Shaping a nanobody against a Paenibacillus F5/8 type C domain protein

The target is an F5/8 type C domain-containing protein from a Paenibacillus species, and the sequence used here may be just one domain of it. The site spans several strands and their adjoining loops, and is rich in threonine, serine and small aliphatic residues.

Target sequence: MNQYRTLKYKTSTNPGSNETVNMPSIETAAWNNMRGKVVSNQTGTLNLQQSDDGTTWDTLTTVSISASTPVKFNEPCCAAYFRVQYVNGAIAATVFRLSIYADPYS

Starting binder, a 118-residue nanobody: EVQLQESGGGLVQAGGSLRLSCAASGSLFRFLFTGWYRQAPGKQREVVAVINIGGIPDYVDSVKGRFTISRDNAKNTVYLQMNSLKPEDTAVYYCNVKFRANPDRQEWGKGTLVTVSS

In silico complex, binder last:
Amino acid sequence: MNQYRTLKYKTSTNPGSNETVNMPSIETAAWNNMRGKVVSNQTGTLNLQQSDDGTTWDTLTTVSISASTPVKFNEPCCAAYFRVQYVNGAIAATVFRLSIYADPYS
Amino acid sequence: EVQLQESGGGLVQAGGSLRLSCAASGSLFRFLFTGWYRQAPGKQREVVAVINIGGIPDYVDSVKGRFTISRDNAKNTVYLQMNSLKPEDTAVYYCNVKFRANPDRQEWGKGTLVTVSS
Repeated sequence: MNQYRTLKYKTSTNPGSNETVNMPSIETAAWNNMRGKVVSNQTGTLNLQQSDDGTTWDTLTTVSISASTPVKFNEPCCAAYFRVQYVNGAIAATVFRLSIYADPYS
Repeated sequence: EVQLQESGGGLVQAGGSLRLSCAASGSLFRFLFTGWYRQAPGKQREVVAVINIGGIPDYVDSVKGRFTISRDNAKNTVYLQMNSLKPEDTAVYYCNVKFRANPDRQEWGKGTLVTVSS
């Protein structure tokens, strides 16, 4: 099967002070893992979440975000749905970039 | 149910230093963020400094270079070292946490008064 690494979501919308942002849900069917990159000019935390039903979400990995330091992730798909939850600190970001790619099975 | 106990406030002359402590009744790993806010008379409560679960700090511009937030995971305590204090820093300082299990939930300490005289 010829599948490619596929962009599933990208945003540059800045999170506000104390804002929790749930990115759109991504179906994991046919995908091996989700990988991506986050850059923010303020501190934050990145929760990599998966769900069997699209409504009850489990945080499987939490990543701490430093100001202006790119962070990458690579999360194996373990449930039917994947999403990123970004929890911004008390200081609103003015630079924010996030992208999520899905990798096919080999 | 987390309890937060602030200490270290007091009266200090401009240019002086104070160290605030916030002791939590449980593990700091329960929190995505721990921080210090302050409220001066007649003003809205404002953020001063925060530190995330990975130990990475952030500061408002008015305190950068003067204030340092840190955490001691073994003692479940967060500190705010305040140097080069100015009369504008006079306020009640509050400890705050943002829960890992529900990031929209917060808890606040009762506050500690810092007065900076000229």

Residues are numbered sequentially along each chain, without an antibody numbering scheme. All structures, and every rise or fall in binding, are computed predictions that no experiment has checked. Each variant is compared with the parent sequence, the best design up to that point.

At the outset, the binder's CDR1 lays Leu32 and Phe33 over the target's Thr45 and Val87. In CDR2, Asn52, Gly54 and Asp58 form hydrogen bonds around the target's Thr43 and Ser64. Framework Tyr37 and CDR3 Lys98 both bond to the target's Asn18.

The first variant, p.Gly54Ser/p.Arg100Tyr, scores far below the parent sequence. The backbone of Gly54 had bonded to the target's Ser64, while Arg100 in CDR3 only grazed Thr62. The variant cannot be placed reliably on the target. Glycine permits backbone angles that serine resists, which may matter, but either substitution could be responsible.

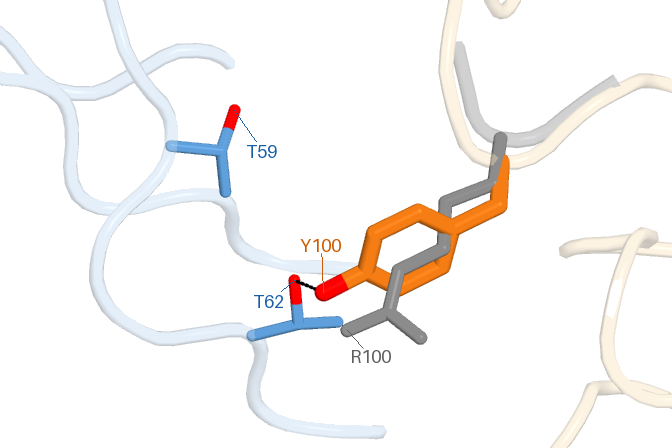
The binder's p.Arg100Tyr near target Thr59 and Thr62, with the old side chain gray, the new one orange and target residues blue. Throughout, dashed lines are the polar contacts of just the one model drawn; the description keeps to bonds found in a majority of the models.

On its own, p.Phe33Trp scores far below the parent. Phe33 had covered the target's Thr43 to Thr45 and Val87 to Gly89, and with tryptophan no dependable binding mode emerges. Glycines let a ring approach the backbone closely, so this surface may fit phenylalanine too snugly to accept a larger ring.

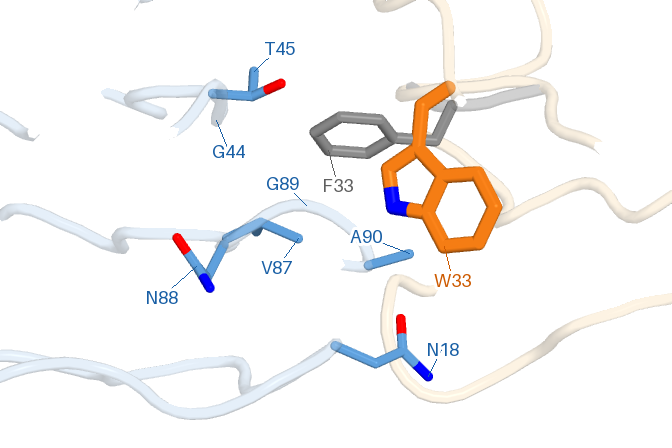
The binder's p.Phe33Trp among target Gly44, Thr45, Val87, Asn88 and Gly89.

The pair p.Phe33Arg/p.Asn52Arg also lands far below. It replaces both that ring and the CDR2 asparagine bonded to the backbone of target Gly44 and Ile65, and the resulting complex is uncertain. Two long, charged side chains probably suit this uncharged patch poorly, though their effects cannot be separated.

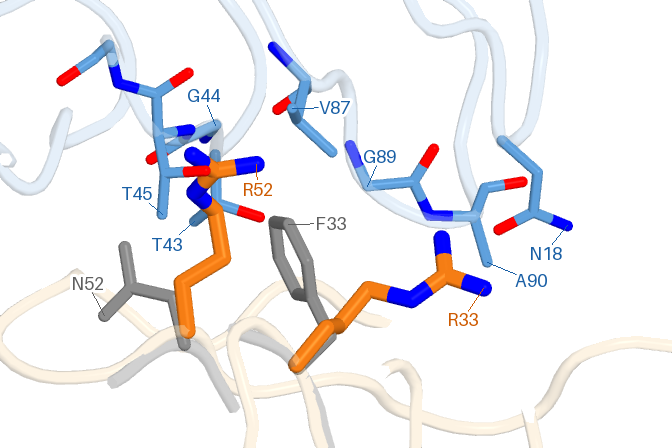
The binder's p.Phe33Arg/p.Asn52Arg, overlaid on the parent's pose, near target Thr43, Gly44, Thr45 and Val87.

With p.Lys98Gln in CDR3, the design scores below the parent. Lysine had donated a hydrogen bond to the backbone of target Asn18, whereas the shorter, neutral glutamine merely brushes Asn18, Val87 and Asn88. A new bond from binder Arg100 to target Thr62 apparently does not compensate.

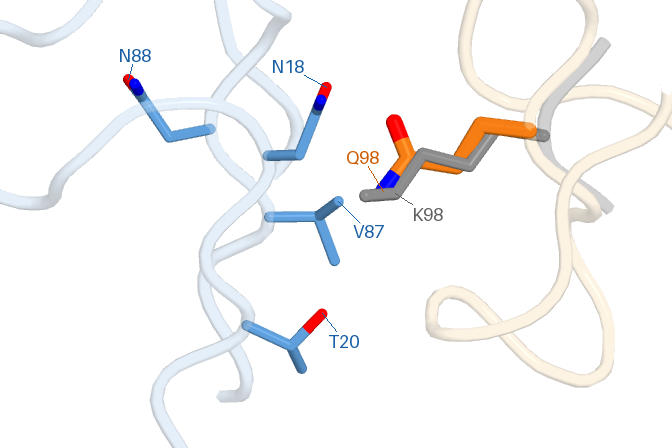
The binder's p.Lys98Gln beside target Asn18, Thr20, Val87 and Asn88.

The CDR2 substitution p.Asp58Ile falls far below the parent. Asp58 had bonded to both the side chain and backbone of target Thr43 while resting against Ile91. Isoleucine's side chain cannot form hydrogen bonds, a likely reason the variant finds no trustworthy position.

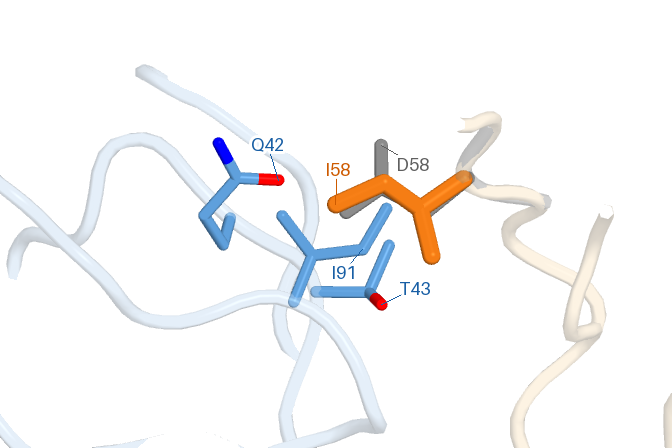
The binder's p.Asp58Ile, overlaid on the parent's pose, by target Gln42, Thr43 and Ile91.

Next, p.Asn52His scores far below the parent, and its placement is unresolved. Asparagine's compact amide had bridged the backbone of target Gly44 and Ile65. Histidine can also form hydrogen bonds, but its ring presumably cannot meet both partners in the same space.

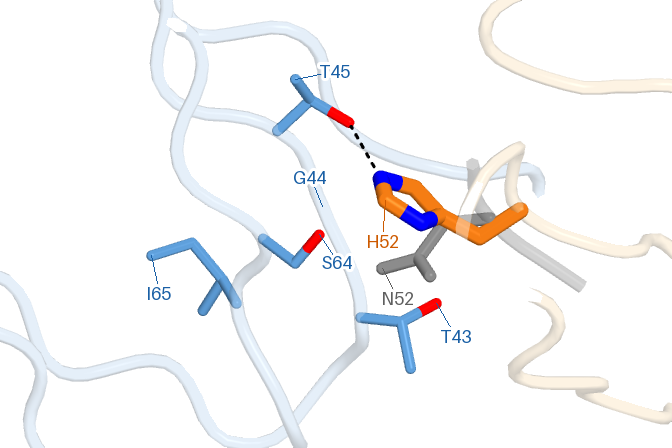
The binder's p.Asn52His with target Gly44, Thr45, Ser64 and Ile65.

Two CDR2 substitutions, p.Val50Tyr/p.Ile56His, score above the parent. Valine scarcely reached the target's Thr43 and Ala90; tyrosine lies against Thr43, Gly89, Ala90 and Ile91 and bonds to the backbone of the last two. His56 keeps isoleucine's contacts with target Ser64 and Ser66 and adds Ile65. The backbone of binder Pro57 also gains a bond to Thr43. The tyrosine appears to fill vacant space, although this variant cannot divide the credit. Both substitutions enter the parent sequence.

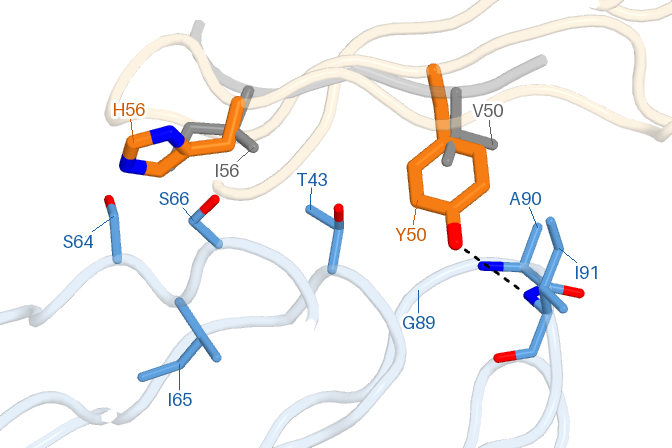
The binder's p.Val50Tyr/p.Ile56His with target Thr43, Ser64 to Ser66 and Gly89 to Ile91.

Against this new parent, p.Asp58Tyr scores far below. Aspartate had sat against target Thr43 and bonded to its backbone, and the variant has no well-defined arrangement on the target. Tyrosine carries its polar group at the end of a bulky ring, probably too far out to replace the short carboxylate.

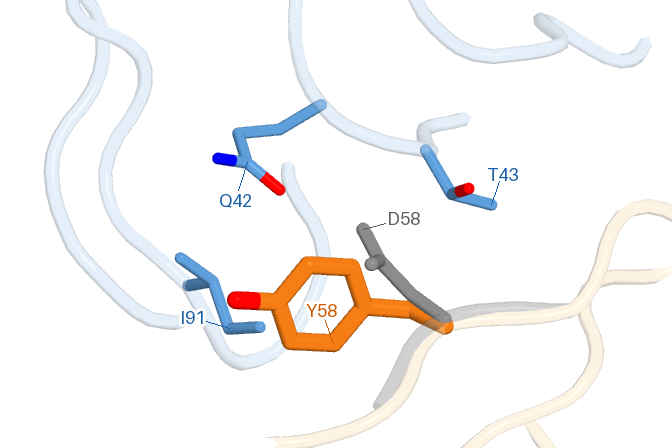
The binder's p.Asp58Tyr, overlaid on the parent's pose, near target Gln42, Thr43 and Ile91.

The combination p.Tyr50Leu/p.Asn52His comes in far below the parent. It removes the side chains that bonded to the target backbone at Ala90 and Ile91 and at Gly44 and Ile65, leaving the binding mode in doubt. Since His52 was already damaging alone, this says little about leucine.

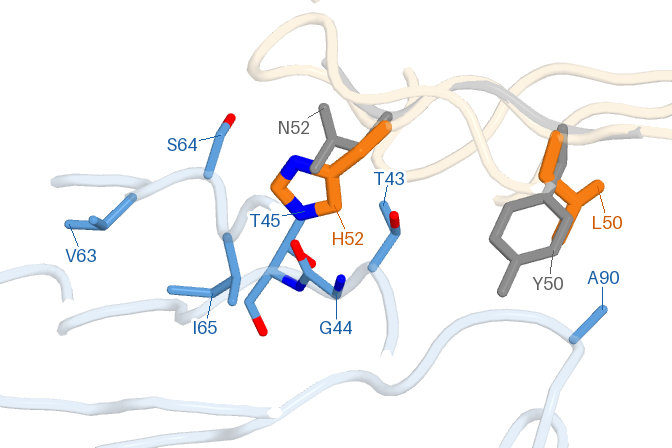
The binder's p.Tyr50Leu/p.Asn52His, overlaid on the parent's pose, with target Thr43, Gly44, Ile65 and Ala90.

With p.Ile53Phe/p.Pro103Ile, the design scores above the parent. In CDR2, Ile53 had only skimmed the target, whereas phenylalanine spreads over Thr45, Thr62, Val63 and Ser64. In CDR3, Ile103 retains proline's contact with target Val87 and adds Thr20. The bond from binder Gly54 to target Ser64 disappears, but Asn52 and His56 now bond to that serine. Burying more nonpolar surface, including threonine methyl groups, plausibly explains the gain, though neither substitution is isolated. Both are carried forward.

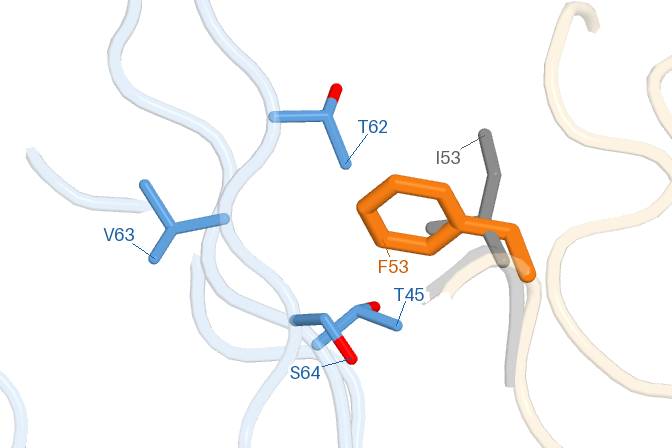
The binder's p.Ile53Phe against target Thr45, Thr62, Val63 and Ser64.

The reversion p.Tyr50Val drops far below the parent. By now tyrosine bonds to the backbone of target Thr43 while still covering Thr43 and Gly89 to Ile91. Valine manages only a glancing contact with Ala90, and binder Asn52 loses its bond to Ser64. This single change shows that Tyr50 matters in its own right, probably through both its reach and its hydroxyl.

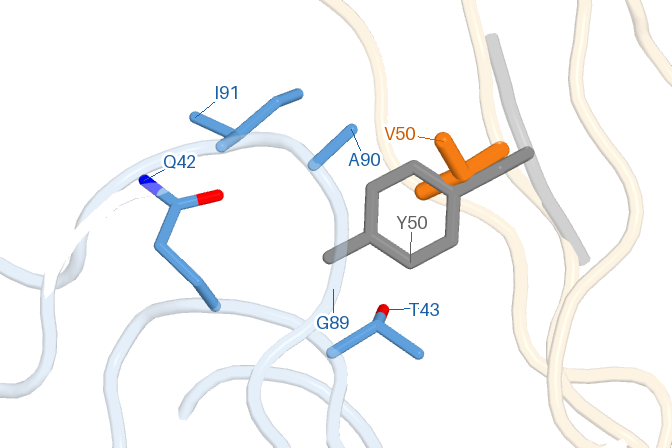
The binder's p.Tyr50Val facing target Thr43, Gly89, Ala90 and Ile91.

The variant p.Asp58Glu/p.Lys98Asp scores far below the parent and cannot be positioned with any certainty. Asp58 had nestled among target Gln42, Thr43 and Ile91, bonding to the Thr43 backbone, while Lys98 had only a faint contact left with Asn18. Glutamate may be too long for that niche, but the charge reversal at binder position 98 could also contribute.

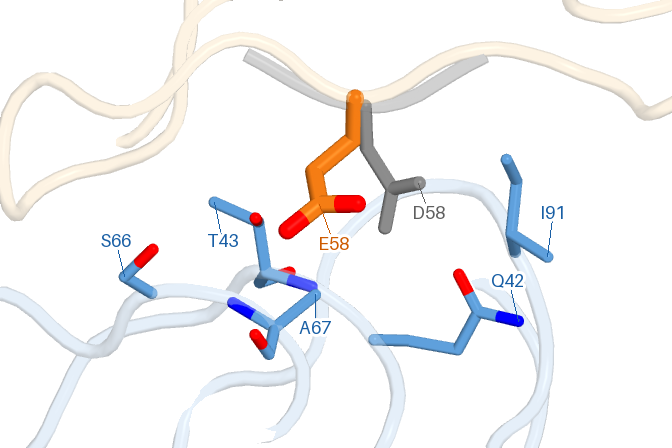
The binder's p.Asp58Glu, overlaid on the parent's pose, with target Gln42, Thr43, Ala67 and Ile91.

The single substitution p.His56Ala scores above the parent. Histidine had bonded to target Ser64 and touched Ser66; alanine keeps only the Ser66 contact, and binder Asn52 loses its bond to the Ile65 backbone. The contacts do not explain the gain, though a small side chain may simply be easier to accommodate. Ala56 joins the parent sequence.

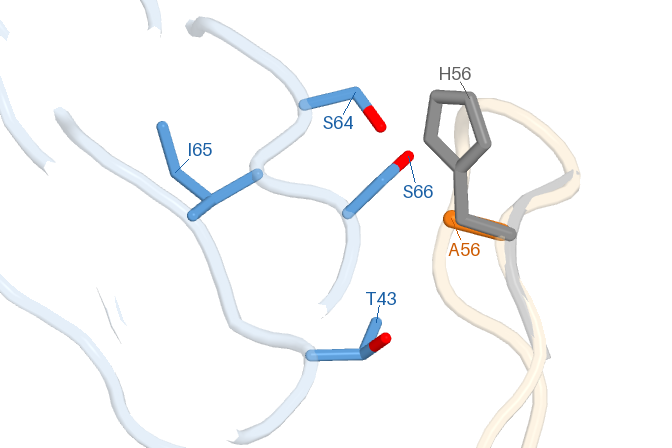
The binder's p.His56Ala beside target Thr43, Ser64, Ile65 and Ser66.

The pair p.Phe53Tyr/p.Tyr59Ile scores far below the parent. Of the four target residues under Phe53, tyrosine holds only Thr62, while CDR2 position 59 remains marginally in touch with Ile91 either way. Small gains and losses occur elsewhere. The added hydroxyl may displace the ring, but Ile59 cannot be excluded as a cause.

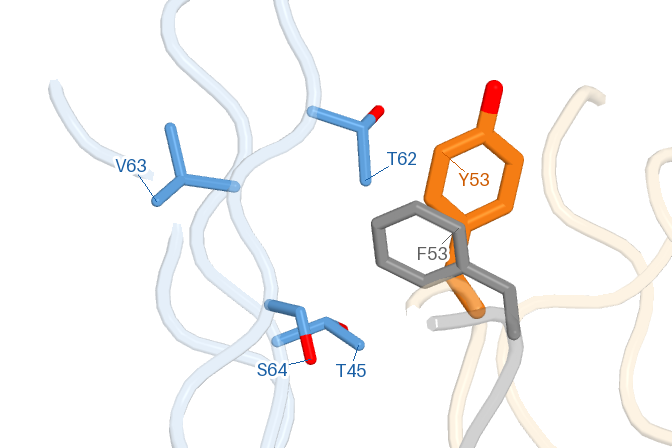
The binder's p.Phe53Tyr near target Thr45, Thr62, Val63 and Ser64.

Introducing p.Tyr50Leu/p.Pro57Glu puts the design far below the parent. Leucine still meets target Gly89 and Ala90 but gives up Ile91 and Thr43, hydrogen bond included. Glu57 preserves proline's backbone bond to Thr43. The visible losses point toward position 50, although removing proline could also loosen the loop.

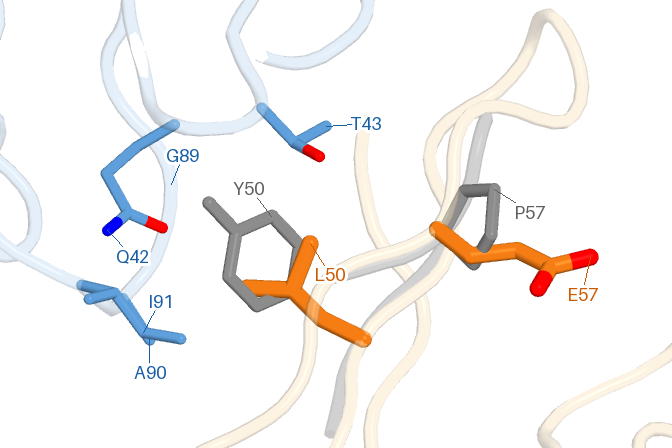
The binder's p.Tyr50Leu/p.Pro57Glu with target Gln42, Thr43 and Gly89 to Ile91.

Although both changes conserve charge, p.Asp58Glu/p.Arg100Lys scores far below the parent and yields no credible complex. Arg100 had hardly met target Thr62, whereas Asp58 was closely engaged with Gln42, Thr43 and Ile91. Suspicion again falls on glutamate's extra length, though it is never tested alone.

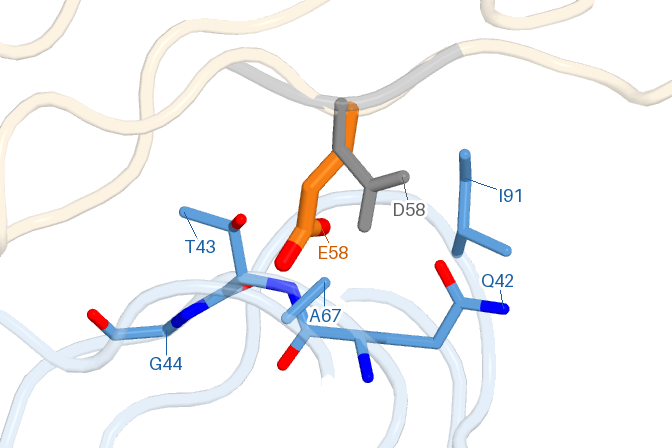
The binder's p.Asp58Glu, overlaid on the parent's pose, beside target Gln42, Thr43, Gly44 and Ile91.

By itself, p.Asn52Ser scores far below the parent. Serine keeps the hydrogen bond to target Ser64 but loses asparagine's contact with Thr43 and its bond to the Gly44 backbone. Together with the histidine result, this suggests that the position needs asparagine's particular size and bonding geometry.

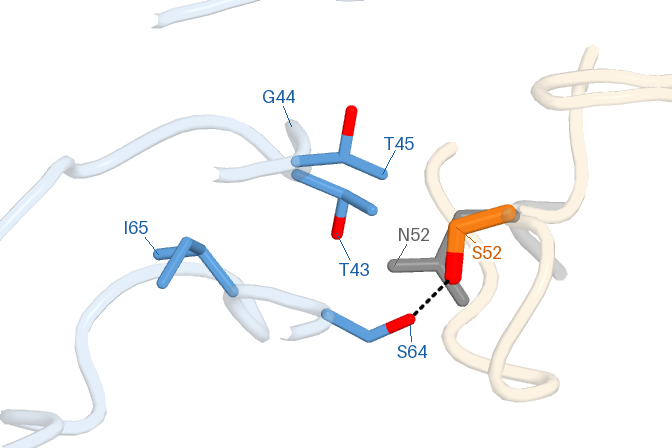
The binder's p.Asn52Ser among target Thr43, Gly44, Thr45 and Ser64.

The variant p.Tyr50Ile/p.Phe53Tyr ends up far below the parent. Ile50 reaches only target Gly89 and Ala90, and Tyr53 again retains just Thr62. The binder's Val47 and Val60 also lose contact with target Ile91. Several hydrogen bonds appear elsewhere, but they seem a poor exchange for two well-seated rings; the share of each substitution is unknown.

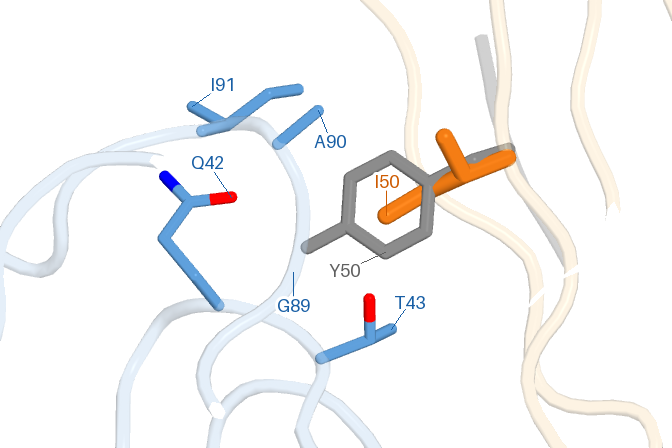
The binder's p.Tyr50Ile with target Gln42, Thr43 and Gly89 to Ile91.

Finally, p.Asn52His/p.Asp58Asn scores far below the parent, with no convincing placement on the target. It alters the two side chains that bonded to the backbone of target Gly44 and Thr43. His52 could account for the drop by itself, so whether position 58 needs its negative charge remains open.

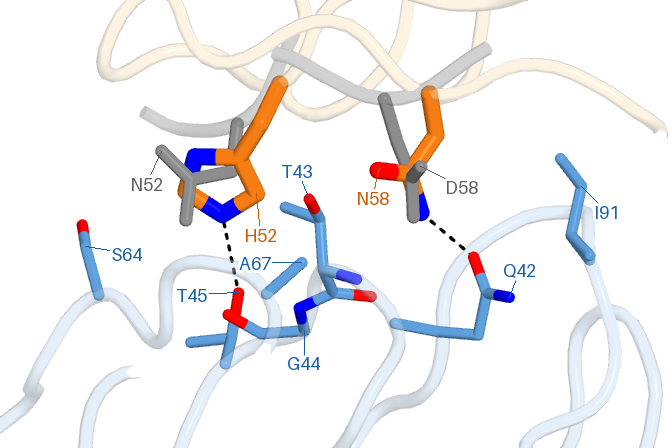
The binder's p.Asn52His/p.Asp58Asn near target Gln42, Thr43, Gly44, Ser64 and Ile91.

The best design overall is the parent established by p.His56Ala. Relative to the starting nanobody it carries p.Val50Tyr/p.Ile53Phe/p.Ile56Ala/p.Pro103Ile. It scores far above the start in predicted binding, and its interface is modelled with confidence.

Final sequence: EVQLQESGGGLVQAGGSLRLSCAASGSLFRFLFTGWYRQAPGKQREVVAYINFGGAPDYVDSVKGRFTISRDNAKNTVYLQMNSLKPEDTAVYYCNVKFRANIDRQEWGKGTLVTVSS

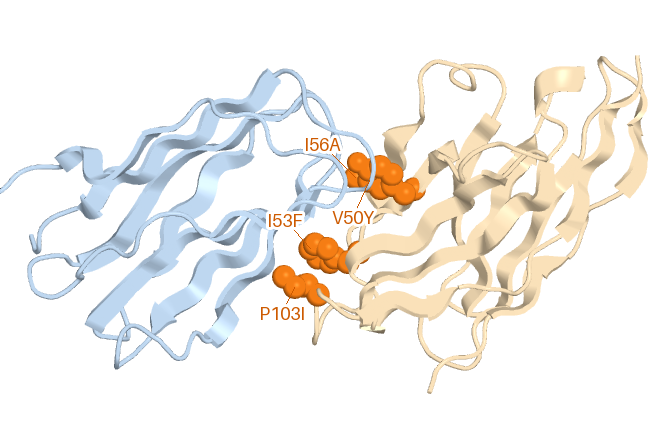
The final complex, with the target pale blue, the binder pale orange and the side chains that differ from the start as orange spheres.

For this target, the predictions favor a binder centred on CDR2, with three aromatic rings and two short polar side chains carrying the interface. The binder's Phe33 covers target Gly44 and Val87 to Gly89, Tyr50 spans Thr43 and Gly89 to Ile91, and Phe53 lies across Thr45 and Thr62 to Ser64. The binder's Asn52 bonds to Ser64 and the Gly44 backbone, and Asp58 to the Thr43 backbone. Around them, alanine is preferred to histidine at binder position 56, and lysine to glutamine at 98 in the starting design. Ile103 adds nonpolar contact with target Thr20, though its separate value is untested.

The predictions argue against enlarging Phe33, putting an aliphatic residue in place of Tyr50, making Asn52 larger or smaller, and exchanging Asp58 for a hydrophobic or bulky side chain. Tyrosine at 53 and glutamate at 58 also look unfavorable, though both appear only alongside other substitutions. Overall, the modelled site rewards side chains sized to lie flat on its small residues and to reach its exposed backbone.